# Reshaping a nanobody against a helical LprI-type domain

The target is a lysozyme inhibitor LprI N-terminal domain-containing protein from Pseudoalteromonas; the sequence shown may be only one domain of it. The binder is a nanobody of 122 residues. Every structure and every binding outcome here is computed, not measured.

Target sequence: MMLSIFLIASLSADFHLAGKTSAGLILCENLNNKATLEKIKEYSKLYNELNSYLSSELESNSDLSNRFYSAQVDFINSFENADKDKSLDESLLTTEKCQIHINKANQLIKKFQ

Starting nanobody sequence: DVQLVESGGGSVQAGGSLRLSCAASGRTLIIFIVAWFRQAPGKEREFVVAIKTRRGTTSYADSVKGRFTISVDNAKDTVYLQMNSLKPEDTAVYYCAAIFGSDINNLDYQYWGLGTQVTVSS

Folding the sequences together gives this model.
Amino acid sequence: MMLSIFLIASLSADFHLAGKTSAGLILCENLNNKATLEKIKEYSKLYNELNSYLSSELESNSDLSNRFYSAQVDFINSFENADKDKSLDESLLTTEKCQIHINKANQLIKKFQ
Amino acid sequence: DVQLVESGGGSVQAGGSLRLSCAASGRTLIIFIVAWFRQAPGKEREFVVAIKTRRGTTSYADSVKGRFTISVDNAKDTVYLQMNSLKPEDTAVYYCAAIFGSDINNLDYQYWGLGTQVTVSS
């Protein structure tokens, strides 16, 4: 019971971070207008790879799925609220800030492999 | 959450044209892949076309290439389907769908409109 509760809390945090990271990668793919084609492909590749490792749990575990998708939606909403005059502000999606999402995606992929 | 409303359906004679619209509310479409699907009575729903709304990348079903054109007006959060050279086999309910993702070839869409009827008479 104690190990099971600790493991569930750890997985819940990982799926929350994965939801946020997946949203960041898609925002970067679409809105980092300074990115090279190679960087745009990297955002897309990491998004697909991260989701492929989580797909079984996202399909079958409603609590983890809700944590993932809620984090995804919340991150997109916080980004859109920061740019009320435009749909989204590219100053929030520089190549440097997008690298944070790449780094988090690689950490999560390594953890779930 | 995104809500999708299709419009522009109707009846036309073969060889005619129609322009469908898919208007989004609740969330901007610029980070979504948007697709049109269609379903004729008694048949499986089939893919027609998709667009990455910000980047403009498209993927068309072979049966509509050269006749149908998808476009987007991101300022209005609206996707359009221009349907030219219509044939009776294009008769169907047309559905707008959207997914948050990066694979334009993914057919497992998350958000769906209620559909608009297109009827092509001979």

Numbering runs sequentially along each chain, so it is not a standard antibody scheme. The site is mostly helical. Target residues L25 to L31 mix greasy side chains with the acid E29 and the polar N30; I40, Y43, S44, Y47 and N48 lie on one side, V73, I76 and E80 on another. Loop residues N32, N33, K84 and K86 complete it.

In the starting model, binder K52 forms a salt bridge with target E29, R54 and R55 bond to the backbone of N30 and E29, F100 packs on A23, I26, Q72 and I76, and S102 hydrogen-bonds to S44. At each step, substitutions are made on the reference, the best design so far.

## Step 1: positions 32 and 102

The predicted affinity conferred by F to Y at position 32 (CDR1) with S to I at position 102 (CDR3) exceeds that of the reference by a wide margin. This design becomes the reference. Residue 32 has no steady contact before or after. At 102, a hydrogen bond to S44 gives way to packing on I26, E29, S44 and Y47, probably a better use of a partly greasy pocket. The pair was tested together, so the credit stays shared.

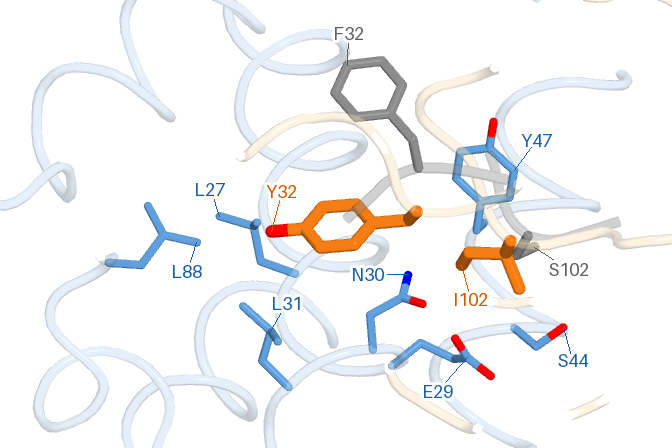
Close-up of F to Y at position 32 and S to I at position 102, with the old side chains gray, the new ones orange and target residues including E29, S44 and Y47 blue. In every panel, a dashed line is a polar contact in that particular model; the text follows the consensus of the predictions, so the two can differ.

## Step 2: positions 29 and 100

Predicted binding verdict, L to F at position 29 (CDR1) and F to R at position 100 (CDR3) in the binder: much worsened. The reference stays. L29 had no steady contact, whereas F100 packed on A23, I26, L27, Q72 and I76. The new model gives no reliable placement. Charged arginine probably suits that greasy patch poorly, though L29F may contribute.

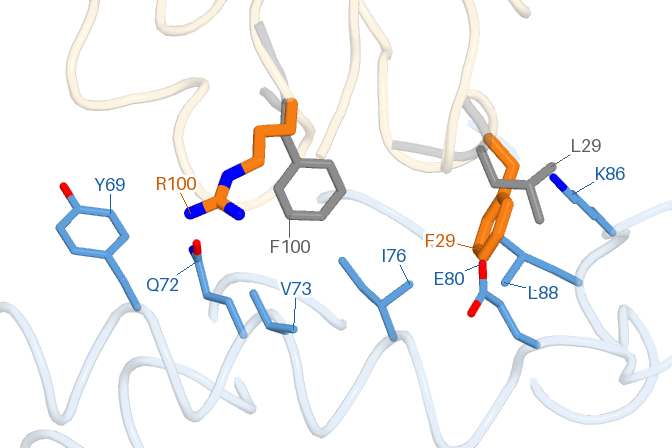
Close-up of L to F at position 29 and F to R at position 100, laid onto the earlier design's pose, near target residues Q72, V73, I76 and E80.

## Step 3: positions 52 and 100

Carrying K to R at position 52 (CDR2) and F to R at position 100, the binder is, in relation to the reference, predicted to be severely impaired in binding. The reference is kept. K52 held a salt bridge with E29, and arginine keeps that positive charge; F100 supplied greasy packing, which arginine would be expected to replace badly. With no trustworthy pose, the two effects cannot be separated.

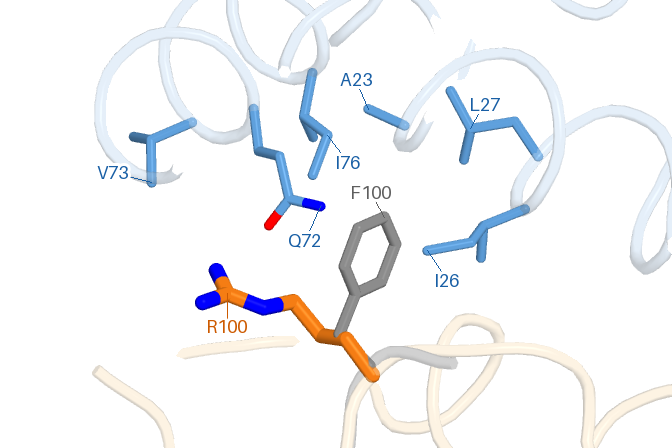
Close-up of F to R at position 100, laid onto the earlier design's pose, near target residues A23, I26, L27 and I76.

## Step 4: positions 100 and 101

After F to R at position 100 and G to Y at position 101 (CDR3), the binder is predicted to show a large loss in affinity relative to the reference, which stays in place. Besides the F100 packing, the reference had a hydrogen bond from the backbone of G101 to N30. The variant's interface cannot be modelled with confidence. Tyrosine's bulk may disturb a spot that held only glycine, on top of the charge at 100.

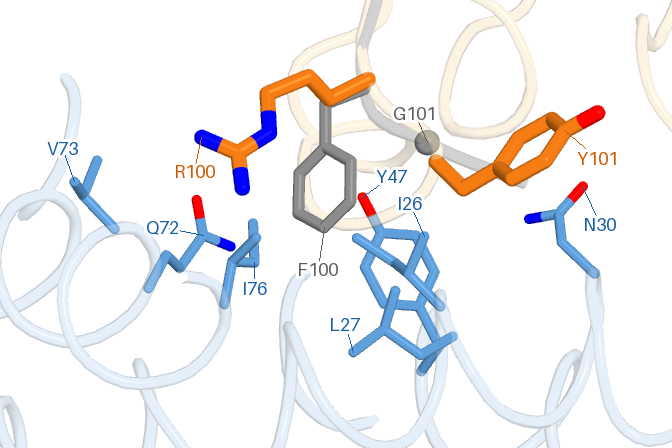
Close-up of F to R at position 100 and G to Y at position 101, laid onto the earlier design's pose, near target residues I26, N30, Y47 and I76.

## Step 5: positions 27, 52 and 102

The complex formed by the target and the binder bearing R to N at position 27 (CDR1), K to H at position 52 and I to V at position 102 is predicted to be far looser than with the reference, which is retained. R27 paired with E80 and hydrogen-bonded to N77, K52 paired with E29, and I102 packed around I26 and Y47. Less positive charge facing two acids is a plausible cause, but no dependable pose emerges and the shares are unknown.

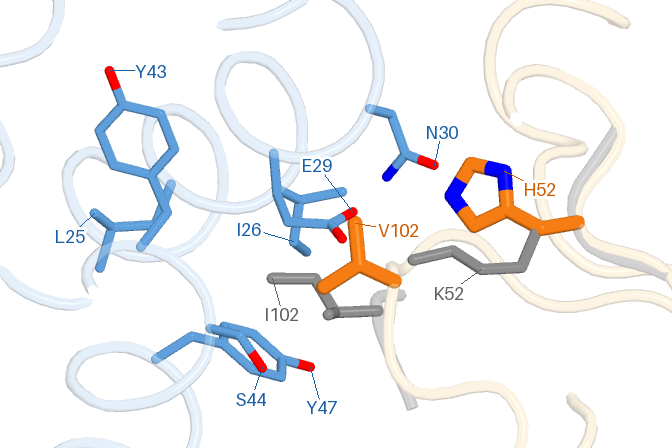
Close-up of K to H at position 52 and I to V at position 102, laid onto the earlier design's pose, near target residues I26, E29, S44 and Y47.

## Step 6: positions 26, 32 and 102

The predicted affinity conferred by G to P at position 26 (CDR1), Y to F at position 32 and I to S at position 102 trails that of the reference by a wide margin, so the reference stands. The pose shifts: F32 now packs on I26, L27 and N30, while S102 swaps its packing for a hydrogen bond to S44. R27's salt bridge with E80 and G101's backbone bond to N30 disappear. Lost greasy surface at 102 may matter, but three changes are entangled.

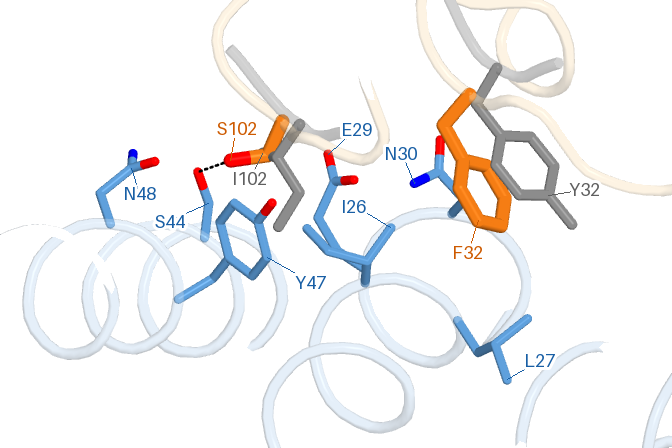
Close-up of Y to F at position 32 and I to S at position 102, near target residues I26, L27, S44 and Y47.

## Step 7: positions 29 and 57

Predicted binding verdict, L to S at position 29 and T to V at position 57 (CDR2) in the binder: improved. The result is the new reference. S29 makes only marginal contact with E80, K86 and L88, where L29 had none that was steady; residue 57 stays without one. R55 even loses its bond to the backbone of N30. The contacts do not account for the gain, although a small polar side chain plausibly suits charged neighbors.

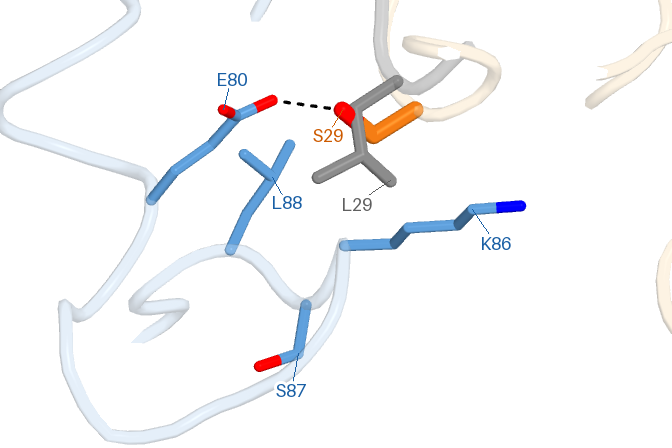
Close-up of L to S at position 29, near target residues E80, K86, S87 and L88.

## Step 8: positions 54 and 99

Carrying R to K at position 54 (CDR2) and I to K at position 99 (CDR3), the binder is, in relation to the reference, predicted to be about unchanged in binding. The reference is not replaced. Residue 54 packs on L31 either way, and lysine retains the positive charge. Residue 99 has no steady target contact before or after, which fits the flat result.

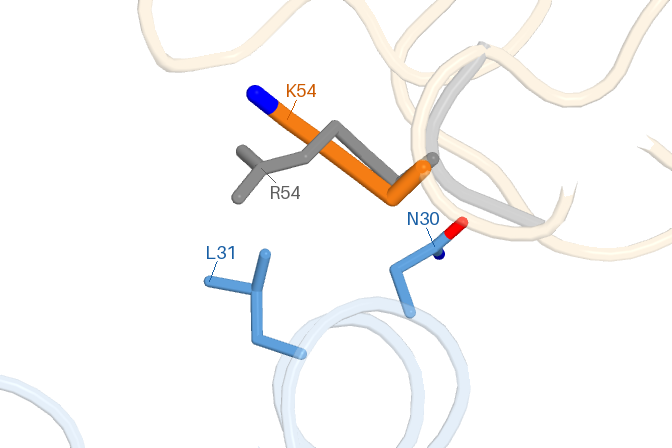
Close-up of R to K at position 54, near target residues N30 and L31.

## Step 9: positions 29, 55 and 101

After S to D at position 29, R to V at position 55 (CDR2) and G to L at position 101, the binder is predicted to show a large loss in affinity relative to the reference, which remains. R55 had hydrogen-bonded to the backbone of E29 and N32 while packing on N30 and I40. Valine cannot make those side-chain hydrogen bonds, a likely cost. The changes at 29 and 101 may add to it, and the predicted pose is too uncertain to tell.

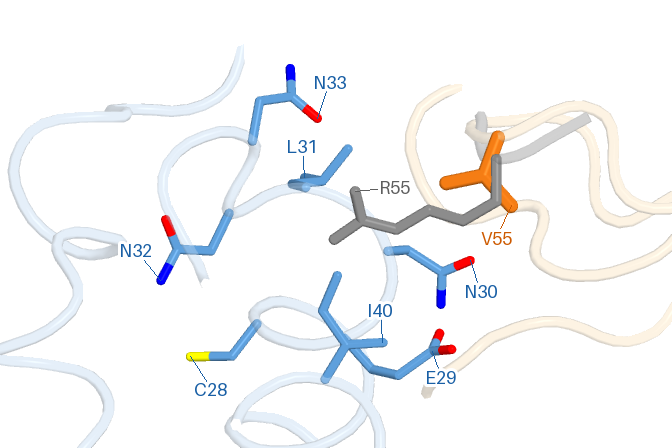
Close-up of R to V at position 55, laid onto the earlier design's pose, near target residues E29, N30, N32 and I40.

## Step 10: positions 52, 54 and 105

The complex formed by the target and the binder bearing K to R at position 52, R to N at position 54 and N to F at position 105 (CDR3) is predicted to be far looser than with the reference, which carries on. K52 paired with E29 and R54 packed on L31; N105 had no steady contact. Asparagine is shorter and uncharged, so it may cover L31 less well, but the model settles on no clear interface.

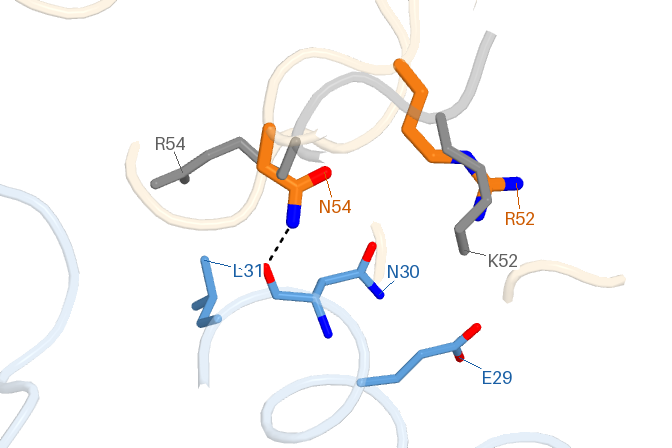
Close-up of K to R at position 52 and R to N at position 54, near target residues E29, N30 and L31.

## Step 11: positions 32 and 52

The predicted affinity conferred by Y to S at position 32 and K to Y at position 52 trails that of the reference by a wide margin; the reference holds. Y32 now packs on I26, L27, N30 and L31 in the reference, and K52 pairs with E29. Serine offers little greasy surface and tyrosine no positive charge, so both losses could plausibly count. No new contacts can be assigned.

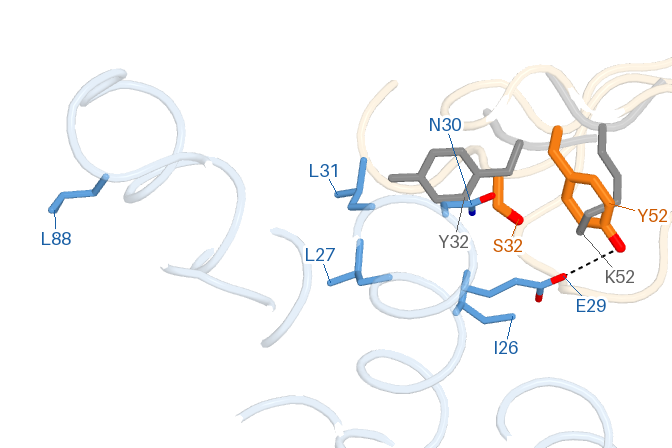
Close-up of Y to S at position 32 and K to Y at position 52, near target residues I26, L27, E29 and L31.

## Step 12: positions 32 and 55

Predicted binding verdict, Y to I at position 32 and R to M at position 55 in the binder: much worsened. The reference is unchanged. Isoleucine is greasy but lacks the aromatic ring that packed across I26 to L31, and methionine cannot replace R55's hydrogen bonds to the backbone of E29 and N32. The latter is a likely cost, though the unsettled pose leaves the blame undivided.

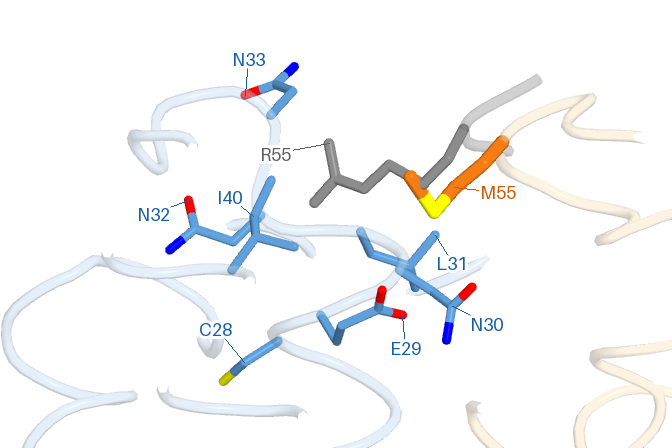
Close-up of R to M at position 55, near target residues E29, N30, N32 and I40.

## Step 13: positions 30, 54 and 100

Carrying I to L at position 30 (CDR1), R to S at position 54 and F to Y at position 100, the binder is, in relation to the reference, predicted to be severely impaired in binding. The reference persists. I30 packed on I76, R54 on L31, and F100 on A23, I26, L27, Q72 and I76. Tyrosine's added hydroxyl may sit badly among greasy residues, but the variant has no credible pose and the changes came together.

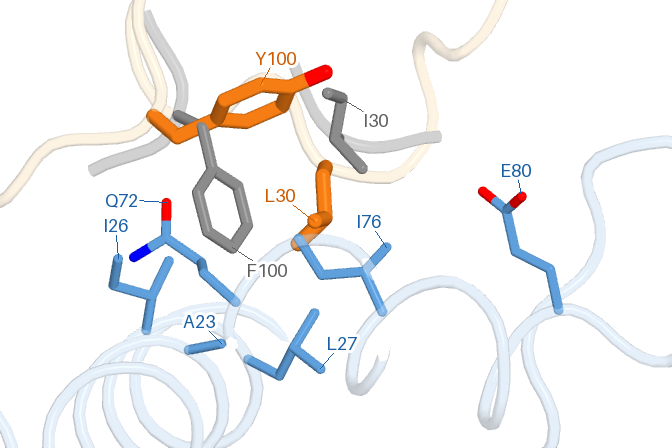
Close-up of I to L at position 30 and F to Y at position 100, laid onto the earlier design's pose, near target residues A23, I26, L27 and I76.

## Step 14: positions 31, 103 and 106

After I to G at position 31 (CDR1), D to N at position 103 (CDR3) and N to S at position 106 (CDR3), the binder is predicted to show a gain in affinity over the reference, and it takes over that role. N103 gains a hydrogen bond to N48; 31 and 106 remain without steady contact. Elsewhere Y32 bonds to E80 and K52 to N30, while F100 gives up A23, I26 and Q72. The new polar bonds may outweigh that lost packing, but no single substitution can claim the gain.

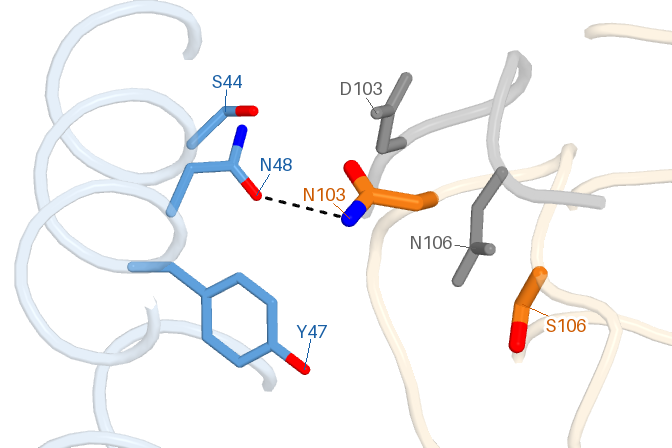
Close-up of D to N at position 103 and N to S at position 106, near target residues S44, Y47 and N48.

## Step 15: positions 101 and 102

The complex formed by the target and the binder bearing G to L at position 101 and I to L at position 102 is predicted to be far looser than with the reference, which stays. G101 contributed its backbone bond to N30, and I102 its packing on I26, E29, S44 and Y47. Leucine is as greasy as isoleucine, so shape rather than polarity may be at issue. The interface is not confidently resolved, and either position could be responsible.

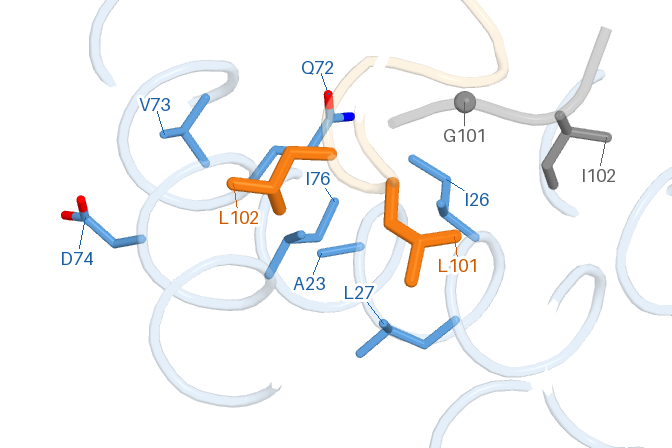
Close-up of G to L at position 101 and I to L at position 102, laid onto the earlier design's pose, near target residues I26, L27, V73 and I76.

## Step 16: positions 32, 100 and 102

The predicted affinity conferred by Y to V at position 32, F to L at position 100 and I to T at position 102 trails that of the reference by a wide margin. The reference is kept. Y32 packed on I26 to L31 and bonded to E80, F100 packed on I76, and I102 filled its mixed pocket. Two aromatic rings are lost at once, a plausible cause, yet the model cannot place the variant firmly.

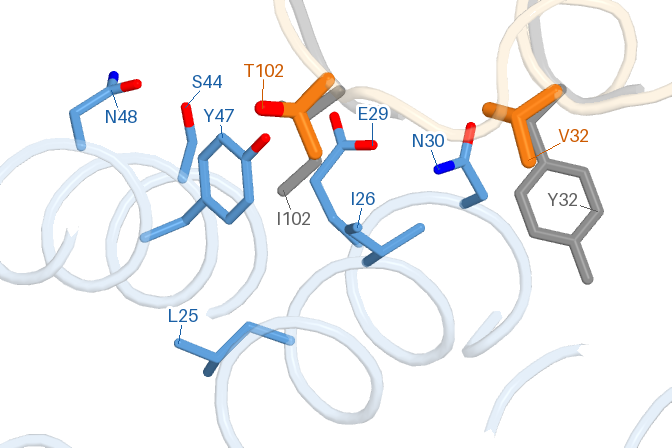
Close-up of Y to V at position 32 and I to T at position 102, laid onto the earlier design's pose, near target residues I26, N30, S44 and Y47.

## Step 17: positions 29, 100 and 102

Predicted binding verdict, S to K at position 29, F to Y at position 100 and I to L at position 102 in the binder: much worsened. The reference remains. S29 only grazed E80, while F100 packed on I76 and I102 on I26, E29, S44 and Y47. Opposite charge near E80 does not rescue the design. Subtle changes in packing shape or polarity may be to blame, but nothing isolates them.

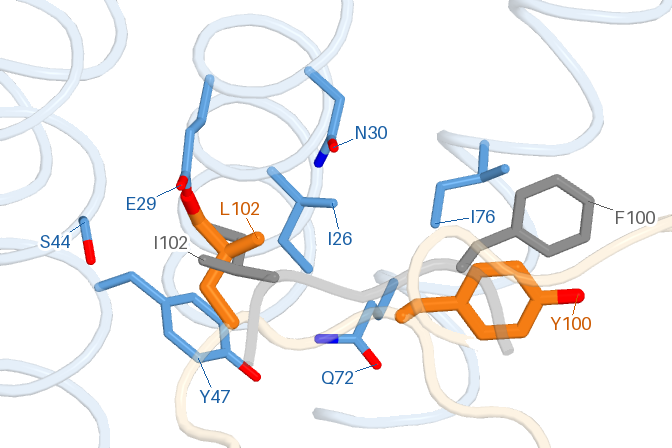
Close-up of F to Y at position 100 and I to L at position 102, near target residues I26, S44, Y47 and I76.

## Step 18: positions 29 and 32

Carrying S to T at position 29 and Y to W at position 32, the binder is, in relation to the reference, predicted to be severely impaired in binding. The reference does not change. Y32 combined packing on I26, L27, N30 and L31 with a hydrogen bond to E80. Tryptophan is aromatic but larger, so it may not fit the same space; S29T cannot be excluded, and no firm pose is available.

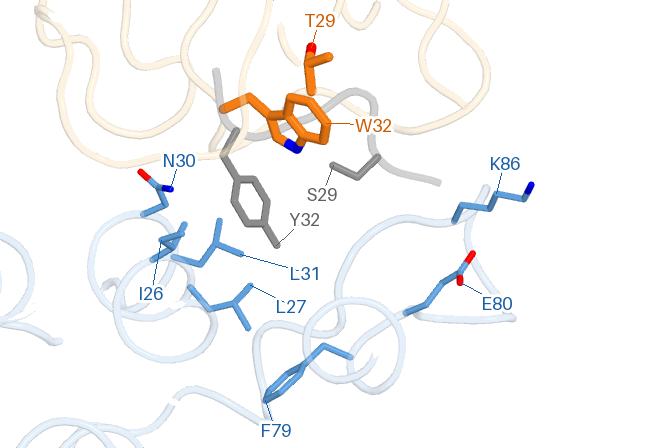
Close-up of S to T at position 29 and Y to W at position 32, near target residues I26, L27, L31 and E80.

## The overall best design

The best design is the one from step 14, predicted to bind far better than the start, with a confidently modelled interface. It differs from the start by S29, G31, Y32, V57, I102, N103 and S106.

Final nanobody sequence: DVQLVESGGGSVQAGGSLRLSCAASGRTSIGYIVAWFRQAPGKEREFVVAIKTRRGVTSYADSVKGRFTISVDNAKDTVYLQMNSLKPEDTAVYYCAAIFGININSLDYQYWGLGTQVTVSS

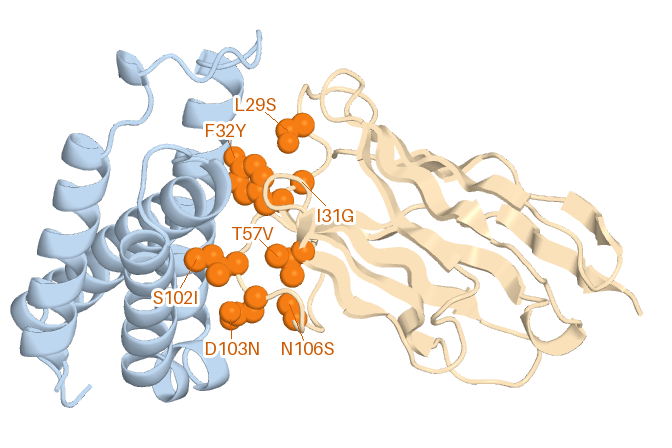
The whole final complex, with the target pale blue, the binder pale orange and the side chains that differ from the start shown as orange spheres.

## What this target wants from a binder

The predictions favor a greasy core ringed by polar and charged contacts. At 102, isoleucine suits the pocket of I26, E29, S44 and Y47; designs with valine, leucine, serine or threonine there all fared far worse. At 32, tyrosine serves both the greasy helix face and E80, and no tested replacement held up. At 100, phenylalanine is favored beside I76; arginine, tyrosine and leucine all appeared in failing combinations.

Around that core, the predictions favor lysine at 52 facing E29, and arginine at 55 for the backbone of E29 and N32. Position 54 wants a long, positive side chain over L31, and lysine appears to serve as well as arginine. Glycine at 101 keeps its backbone bond to N30, and asparagine at 103 can reach N48. Small, polar serine is favored at 29.

What to avoid, on these predictions, is charge at 100, bulk at 101 and the loss of positive charge at 52 or 55. These remain cautious lessons: every step changed at least two positions, so no substitution was tested alone.